The target is the manganese transport regulator from Aerococcaceae.

Target sequence: MKKSQSQEDYLKFIHEAGHGQYVSNKEIATGLNVAPPSVSEMITKLAQEGLVAYKPYSGAMLTPQGQKLAIELVRKHEIWEYFLEHKLGYTKTEVHELAELLEHATSTDLANRLAAYIQYPEG

Starting antibody Fv, with VH and VL each numbered sequentially: VH: QVQLVQSGAEVKKPGASVKVSCKAFGYGFTSASYHWVRQAPGQGLEWVGWILGSRGYANYAQKFQGRVTMTRDTSISTAYMELSRLRSDDTAVYYCARQSYARPAFEIWGQGTMVTVSS VL: DIQMTQSPSSVSASVGDRVTIACRASESIDNHLNWYQQRPGKAPQLLIYAASNLGSGVPSRFSGSGSGTDFTLTINSLQPEDFATYYCQQLGPSSSTFGGGTKLEIK

Predicted starting complex, target first:
Amino acid sequence: MKKSQSQEDYLKFIHEAGHGQYVSNKEIATGLNVAPPSVSEMITKLAQEGLVAYKPYSGAMLTPQGQKLAIELVRKHEIWEYFLEHKLGYTKTEVHELAELLEHATSTDLANRLAAYIQYPEG
Amino acid sequence: QVQLVQSGAEVKKPGASVKVSCKAFGYGFTSASYHWVRQAPGQGLEWVGWILGSRGYANYAQKFQGRVTMTRDTSISTAYMELSRLRSDDTAVYYCARQSYARPAFEIWGQGTMVTVSS
Amino acid sequence: DIQMTQSPSSVSASVGDRVTIACRASESIDNHLNWYQQRPGKAPQLLIYAASNLGSGVPSRFSGSGSGTDFTLTINSLQPEDFATYYCQQLGPSSSTFGGGTKLEIK
């Protein structure tokens, strides 16, 4: 089942900002620019799905399953930024926001095919 | 490969501000965080703070809170650190370093920018 | 903030020696500790991440161990290029702290 764009944004932020550790609800709210009650509700949903581990007063940390999804989202984003800039000629100003939208609509199969077609440098 | 190239040396008077740039060459600017670390002459490394490339979300070491601002410009793949109300003990080499989400460590470092604060 | 205490501050050793460098955190940091090497006039370079994992291209004579509060960097069979300053680092989401450094000098 595909996760919502909002769920994916939480996983990605916790991955990027957490450094493999718990990220507080306050940090998540600030980093995603969302209301604190929304953070609590989303973390509860993600924990129920086995994607985060929640620890009172410490916040949320990705489970191995959640980390796998977050890593794949970042990979999709990088592939799209490369394609948009280096193959389609979009400016650096345009590519980040476009890639943020496209990553959520991209399956792993699509990302793999795109990466191969554009000869994405997997460095 | 990803490289970080920093702006040139600066000489400032006490009370002034300095803004150091760190340009990323390669790809994946928005898929990493950028840390700033300084080193006073003959001294050790001191972490100043970090900023996400994707979002402008930043955290600063408590010592610098209120004096440092970190920003980035994704259109030119550049991170910035601005330090205000400079003092002589801010004299240091300022490094930027890139952390990918794959490893919780600073794998790629800029060459350093010497900032000298003297009256 | 978490304090990182690194010892010794300097050590003299000969090529071929085995050297250990200790790093202690003021509170548990699990395995969130990295080691860096810095040669004079150069930026630091990653050696060890997450307490025990070698960075890219790092020779196997370097190893890291520990968890919680006590960590060790070991260099087996020192080479001439290993004479440098070594730093441990705690890295967390909202803060990071380096140890004071250990200068490794040729005897």

All structures and outcomes here are computed predictions, and none has been tested experimentally.

Q: What do VL P93L and S94G, both in CDR-L3, do to the starting design?

A: Computed binding goes down sharply. VL P93 originally rests against target G18 and Q21, while VL S94 grazes target E27. The mutant cannot be placed reliably. Removing proline and adding glycine may loosen the loop, but their effects cannot be separated.

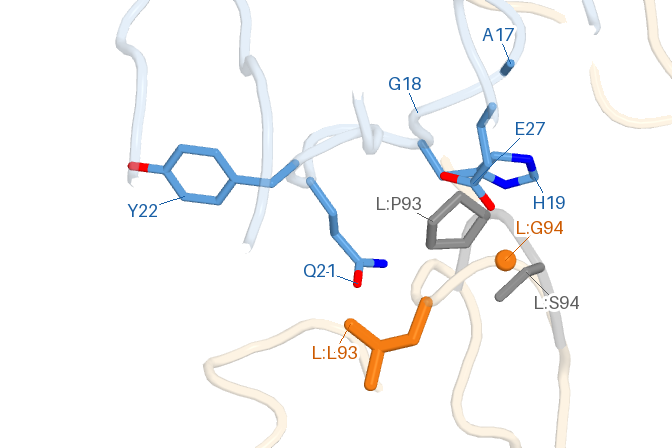
VL P93L and S94G overlaid on the earlier pose near target G18, Q21 and E27, with old side chains gray, new ones orange and target residues blue. Only one of the repeated predictions is pictured each time, with dashes for its possible hydrogen bonds; only those that persist from model to model count as bonds in the text.

Q: How does VH Y57L, in CDR-H2, compare with the start?

A: It is predicted to bind much worse. The tyrosine lies against target F13, T30 and G31, and with leucine no dependable pose emerges. A branched side chain probably cannot cover this patch as a flat ring does.

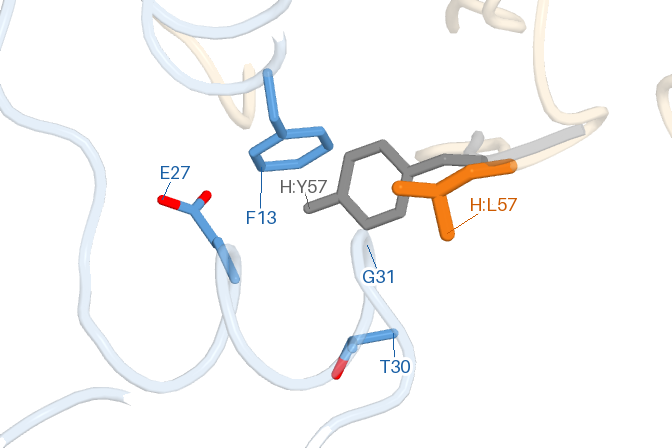
VH Y57L beside target F13, T30 and G31.

Q: What if the start takes VH Y27T in CDR-H1, with VH L52H and R55V in CDR-H2?

A: The mutant comes out far behind in the prediction. Originally, VH Y27 hydrogen-bonds to the backbone of target P121 and G123, VH L52 touches target F13 and E16, and VH R55 also meets F13. The new pose is uncertain, and no single replacement can be blamed.

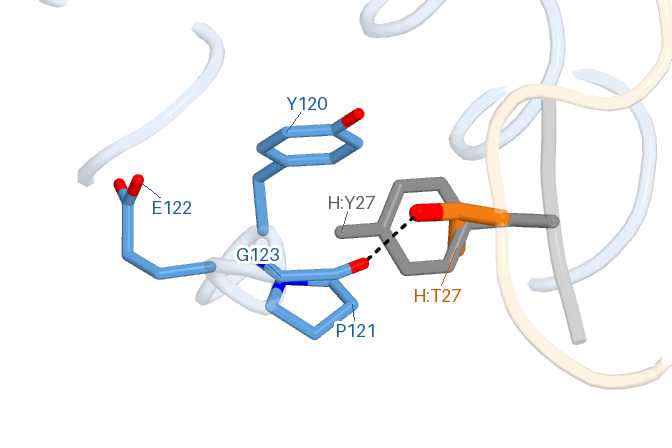
VH Y27T near target Y120, P121 and G123.

Q: How does the start respond to VH L52Y alone?

A: Predicted affinity decreases greatly. Leucine's fit against target F13 and E16 gives way to an uncertain pose, suggesting too little room for tyrosine.

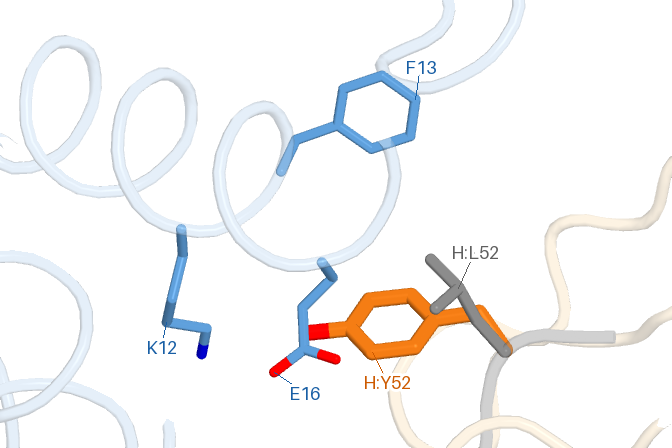
VH L52Y with target K12, F13 and E16.

Q: What follows from VH A102S and F106K in CDR-H3, together with VL G92S?

A: Computed binding goes up, making this the best design so far. Neither old VH residue touches the target steadily. Now VH S102 sits against target V74 and hydrogen-bonds to target E78, although VH S31 loses its bond there. VH K106 and the unchanged VH R103 bond to the backbone of target G123 and E122, respectively. VL 92 still only brushes the target. The added hydrogen-bond donors plausibly help, though none is tested alone.

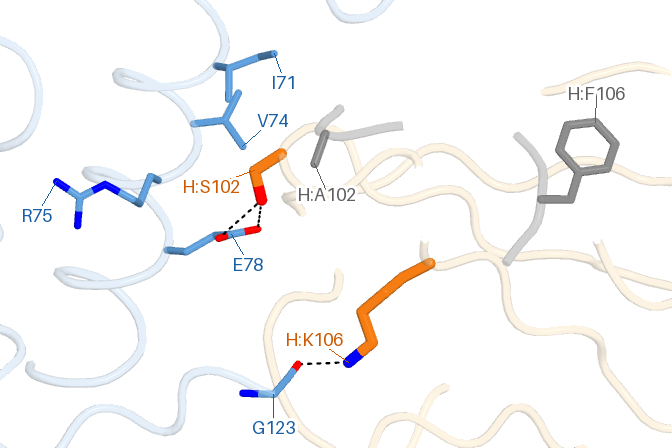
VH A102S and F106K near target V74, E78 and G123, with the old binder overlaid on the new pose.

Q: With those replacements kept, what do VL L91D and S94N do?

A: The pair is computed to be favorable and is carried forward. VL D91 keeps the backbone hydrogen bond to target Q21 and adds a bond to target H19, which leucine's side chain cannot make. VL N94 bonds to target E27, which the shorter serine hardly reaches. Either polar contact could explain the gain.

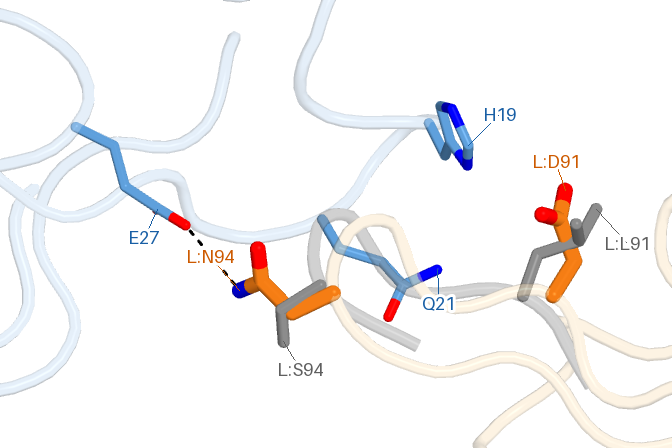
VL L91D and S94N with target H19, Q21 and E27.

Q: How does VH Y57F affect the best design so far?

A: Predicted affinity is about the same, so tyrosine stays. Phenylalanine still covers target F13, T30 and G31 and also touches target E27, whose hydrogen bond shifts from VL N94 to VH N59. The hydroxyl appears dispensable.

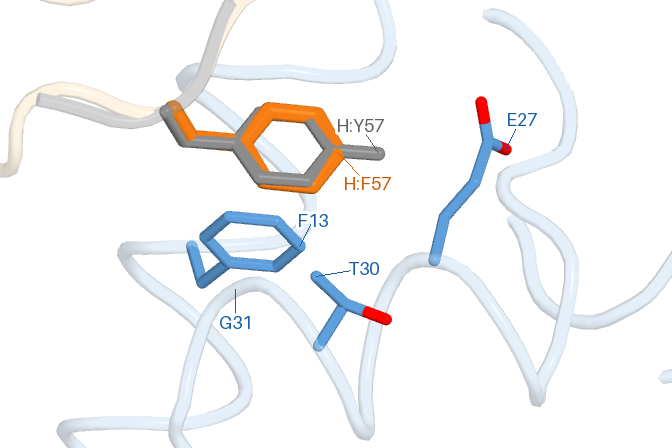
VH Y57F beside target F13, E27, T30 and G31.

Q: What happens with VH L52F, S100D and S102R together?

A: They are computed to be strongly unfavorable. VH R102 forms salt bridges with target E78 and E122 but approaches the positive target R75, while VH D100 puts a negative charge beside E78. VH F52 touches target F13, E16 and A17, yet VH S54 and R55 lose their polar links to E16. Repulsion, a disturbed CDR-H2 or both may outweigh the new bridges.

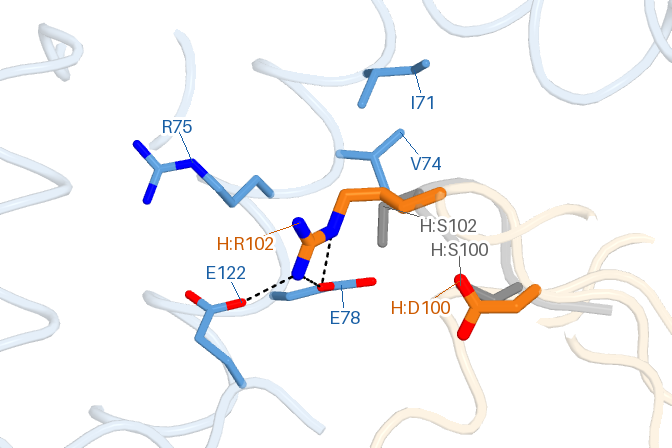
VH S102R and S100D near target R75, E78 and E122.

Q: What is the effect of VH Y57S?

A: Computed binding goes down steeply. Serine scarcely reaches target F13 and G31 and loses target T30, and VL P93 slips off target H19. Alongside the leucine and phenylalanine mutants, this points to a need for an aromatic ring.

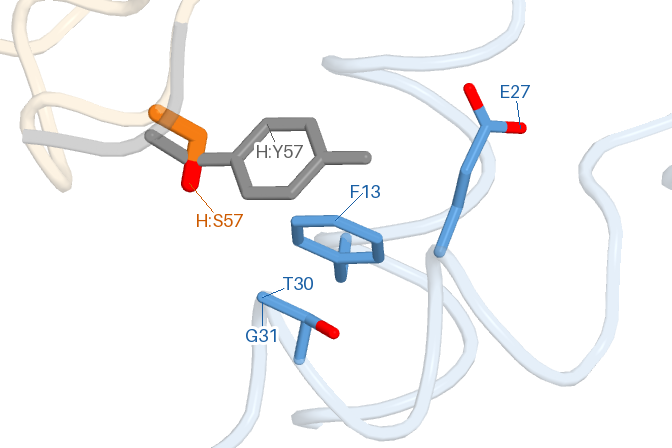
VH Y57S beside target F13, T30 and G31.

Q: How does VH Q99R, in CDR-H3, fare?

A: It comes out ahead in the prediction and is kept. Glutamine has no stable target contact at this stage, and arginine only skims target H19, so the contacts do not explain the gain.

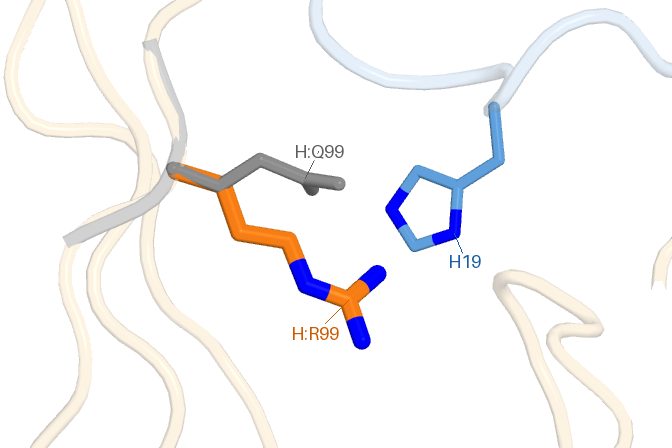
VH Q99R near target H19.

Q: What does VL P93M do to this updated design?

A: The mutant is predicted to bind far worse. Proline nestles against the target loop at G18, H19 and Q21, whereas methionine meets target A17, V23 and E27 instead. The compact ring probably suits that loop and helps shape CDR-L3.

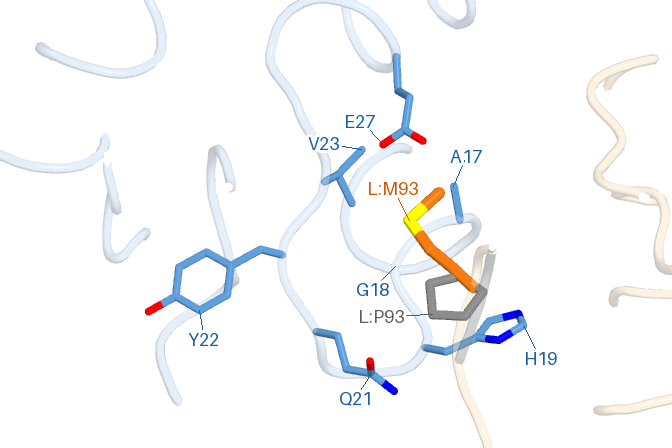
VL P93M among target G18, H19, Q21, V23 and E27.

Q: What comes of VH Y101L, in CDR-H3?

A: Predicted affinity increases, and leucine joins the best design so far. It retains tyrosine's backbone hydrogen bond to target H15 and contacts with target E16 and V74, and also packs against H15. Nearby, VH Y57 gains target A17 while VH L52 loses target F13 and A17. Leucine may fit more snugly between these helices.

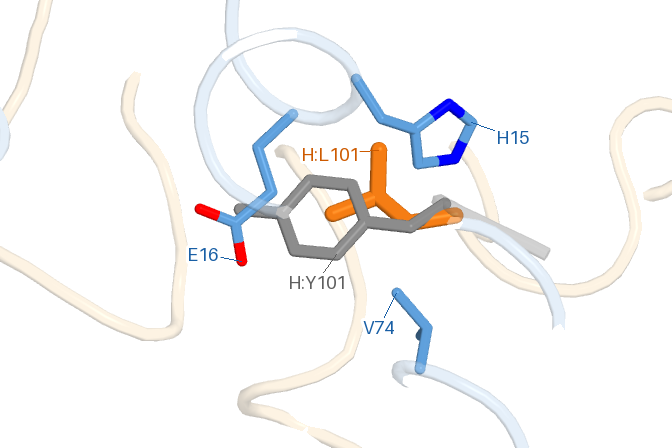
VH Y101L with target H15, E16 and V74.

Q: And VH L101I?

A: It is predicted to bind worse, so leucine stays. Isoleucine keeps the backbone bond to target H15 but no longer packs against that residue, and VH R55 loses its bond to the backbone of target G31. Branching nearer the backbone may spoil the fit.

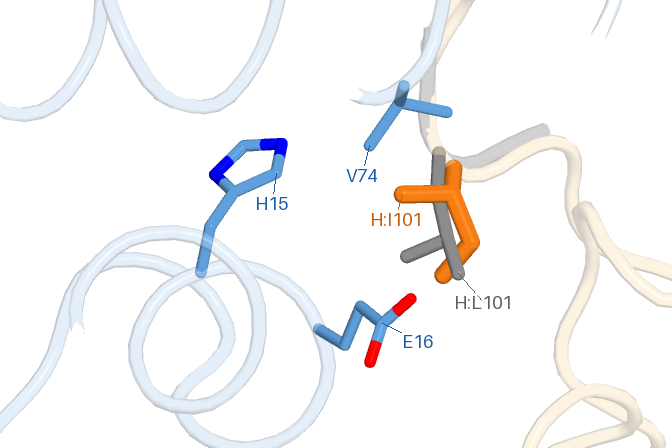
VH L101I with target H15, E16 and V74.

Q: How does VH R98Y, at the base of CDR-H3, compare?

A: Computed binding is essentially unchanged, and arginine is retained. It only grazes target E78, and tyrosine makes no lasting contact, so this position seems to contribute little directly.

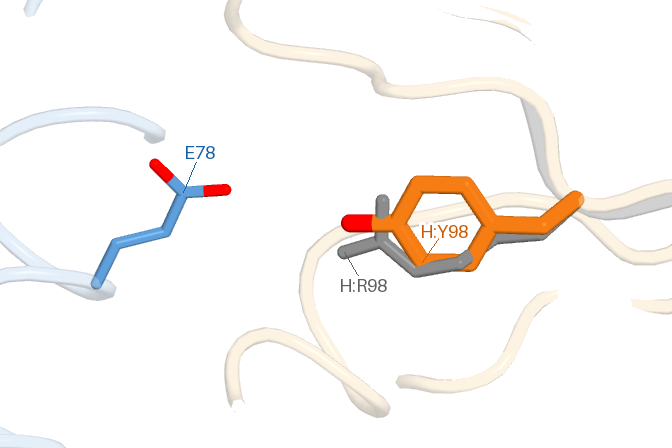
VH R98Y near target E78.

Q: What results from combining VH S31G, VH R55Y and VL P93R?

A: The combination comes out far behind in the prediction. VH G31 nearly loses touch with target E78. VH Y55 packs broadly but gives up arginine's salt bridge to target E16 and bond to the backbone of target G31. VL R93 gains a salt bridge to target E27 and still touches target G18 and H19, but lacks proline's rigidity. Any of these losses could be responsible.

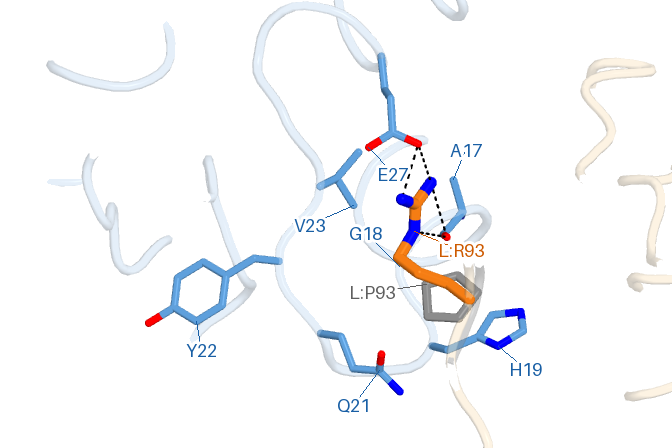
VL P93R among target A17, G18, H19 and E27.

Q: What do VH S54R and L101P do together?

A: Predicted affinity decreases, and neither is kept. VH R54 forms salt bridges with target E16 and E100 but sits near the positive target K12. VH R55 loses its own bridge to E16, and both VH 54 and VH T30 lose bonds to target H96. VH P101, which has no backbone NH, loses the bond to target H15 and contact with target V74. Either replacement may account for the decline.

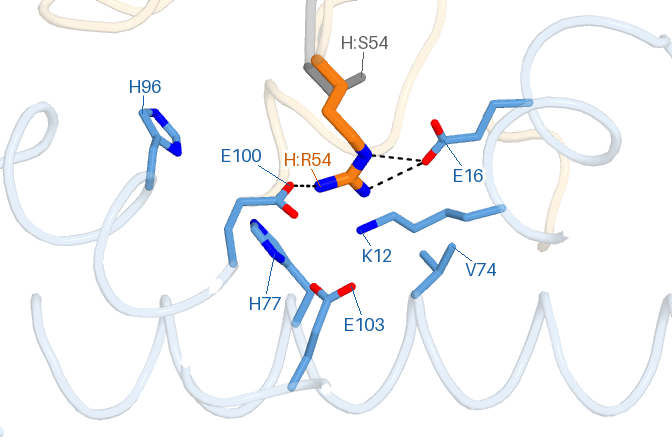
VH S54R near target K12, E16, H96 and E100.

The best design overall carries VH Q99R, Y101L, A102S and F106K with VL L91D, G92S and S94N. It is predicted to bind far better than the start, with a confidently modelled interface.

Final sequence: VH: QVQLVQSGAEVKKPGASVKVSCKAFGYGFTSASYHWVRQAPGQGLEWVGWILGSRGYANYAQKFQGRVTMTRDTSISTAYMELSRLRSDDTAVYYCARRSLSRPAKEIWGQGTMVTVSS VL: DIQMTQSPSSVSASVGDRVTIACRASESIDNHLNWYQQRPGKAPQLLIYAASNLGSGVPSRFSGSGSGTDFTLTINSLQPEDFATYYCQQDSPNSSTFGGGTKLEIK

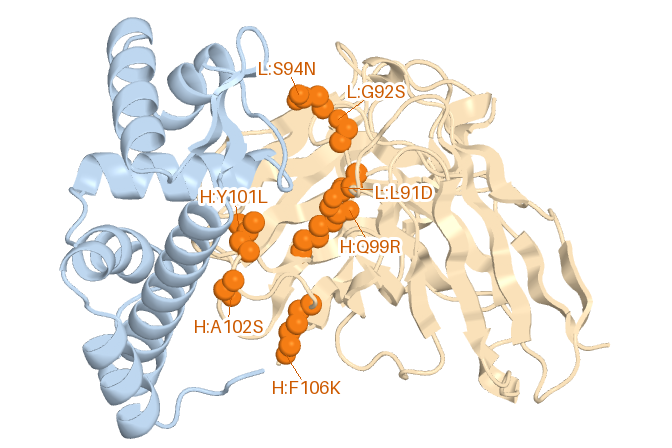
The final complex, with the target pale blue, the binder pale orange and side chains that differ from the start as orange spheres.

Against this target, the predictions favor an aromatic ring at VH 57 over target F13 and G31, leucines at VH 52 and 101 beside target E16, and proline at VL 93 against target G18 and H19. Arginine is favored over glutamine at VH 99, for unclear reasons.

Around these they favor polar partners, though the evidence comes from grouped replacements: VH S102 for target E78, VH K106 for the backbone of target G123, VL D91 for target H19 and VL N94 for target E27. The favored design also retains VH Y27 against target P121, VH T30 bonded to target H77, E81 and H96, and VH S54 and R55 paired with target E16.

The predictions argue against losing the ring at VH 57, adding one at VH 52, using isoleucine at VH 101 or replacing VL P93. They also suggest caution with new charges beside like charges at target K12, R75 or E78, even when a salt bridge comes with them.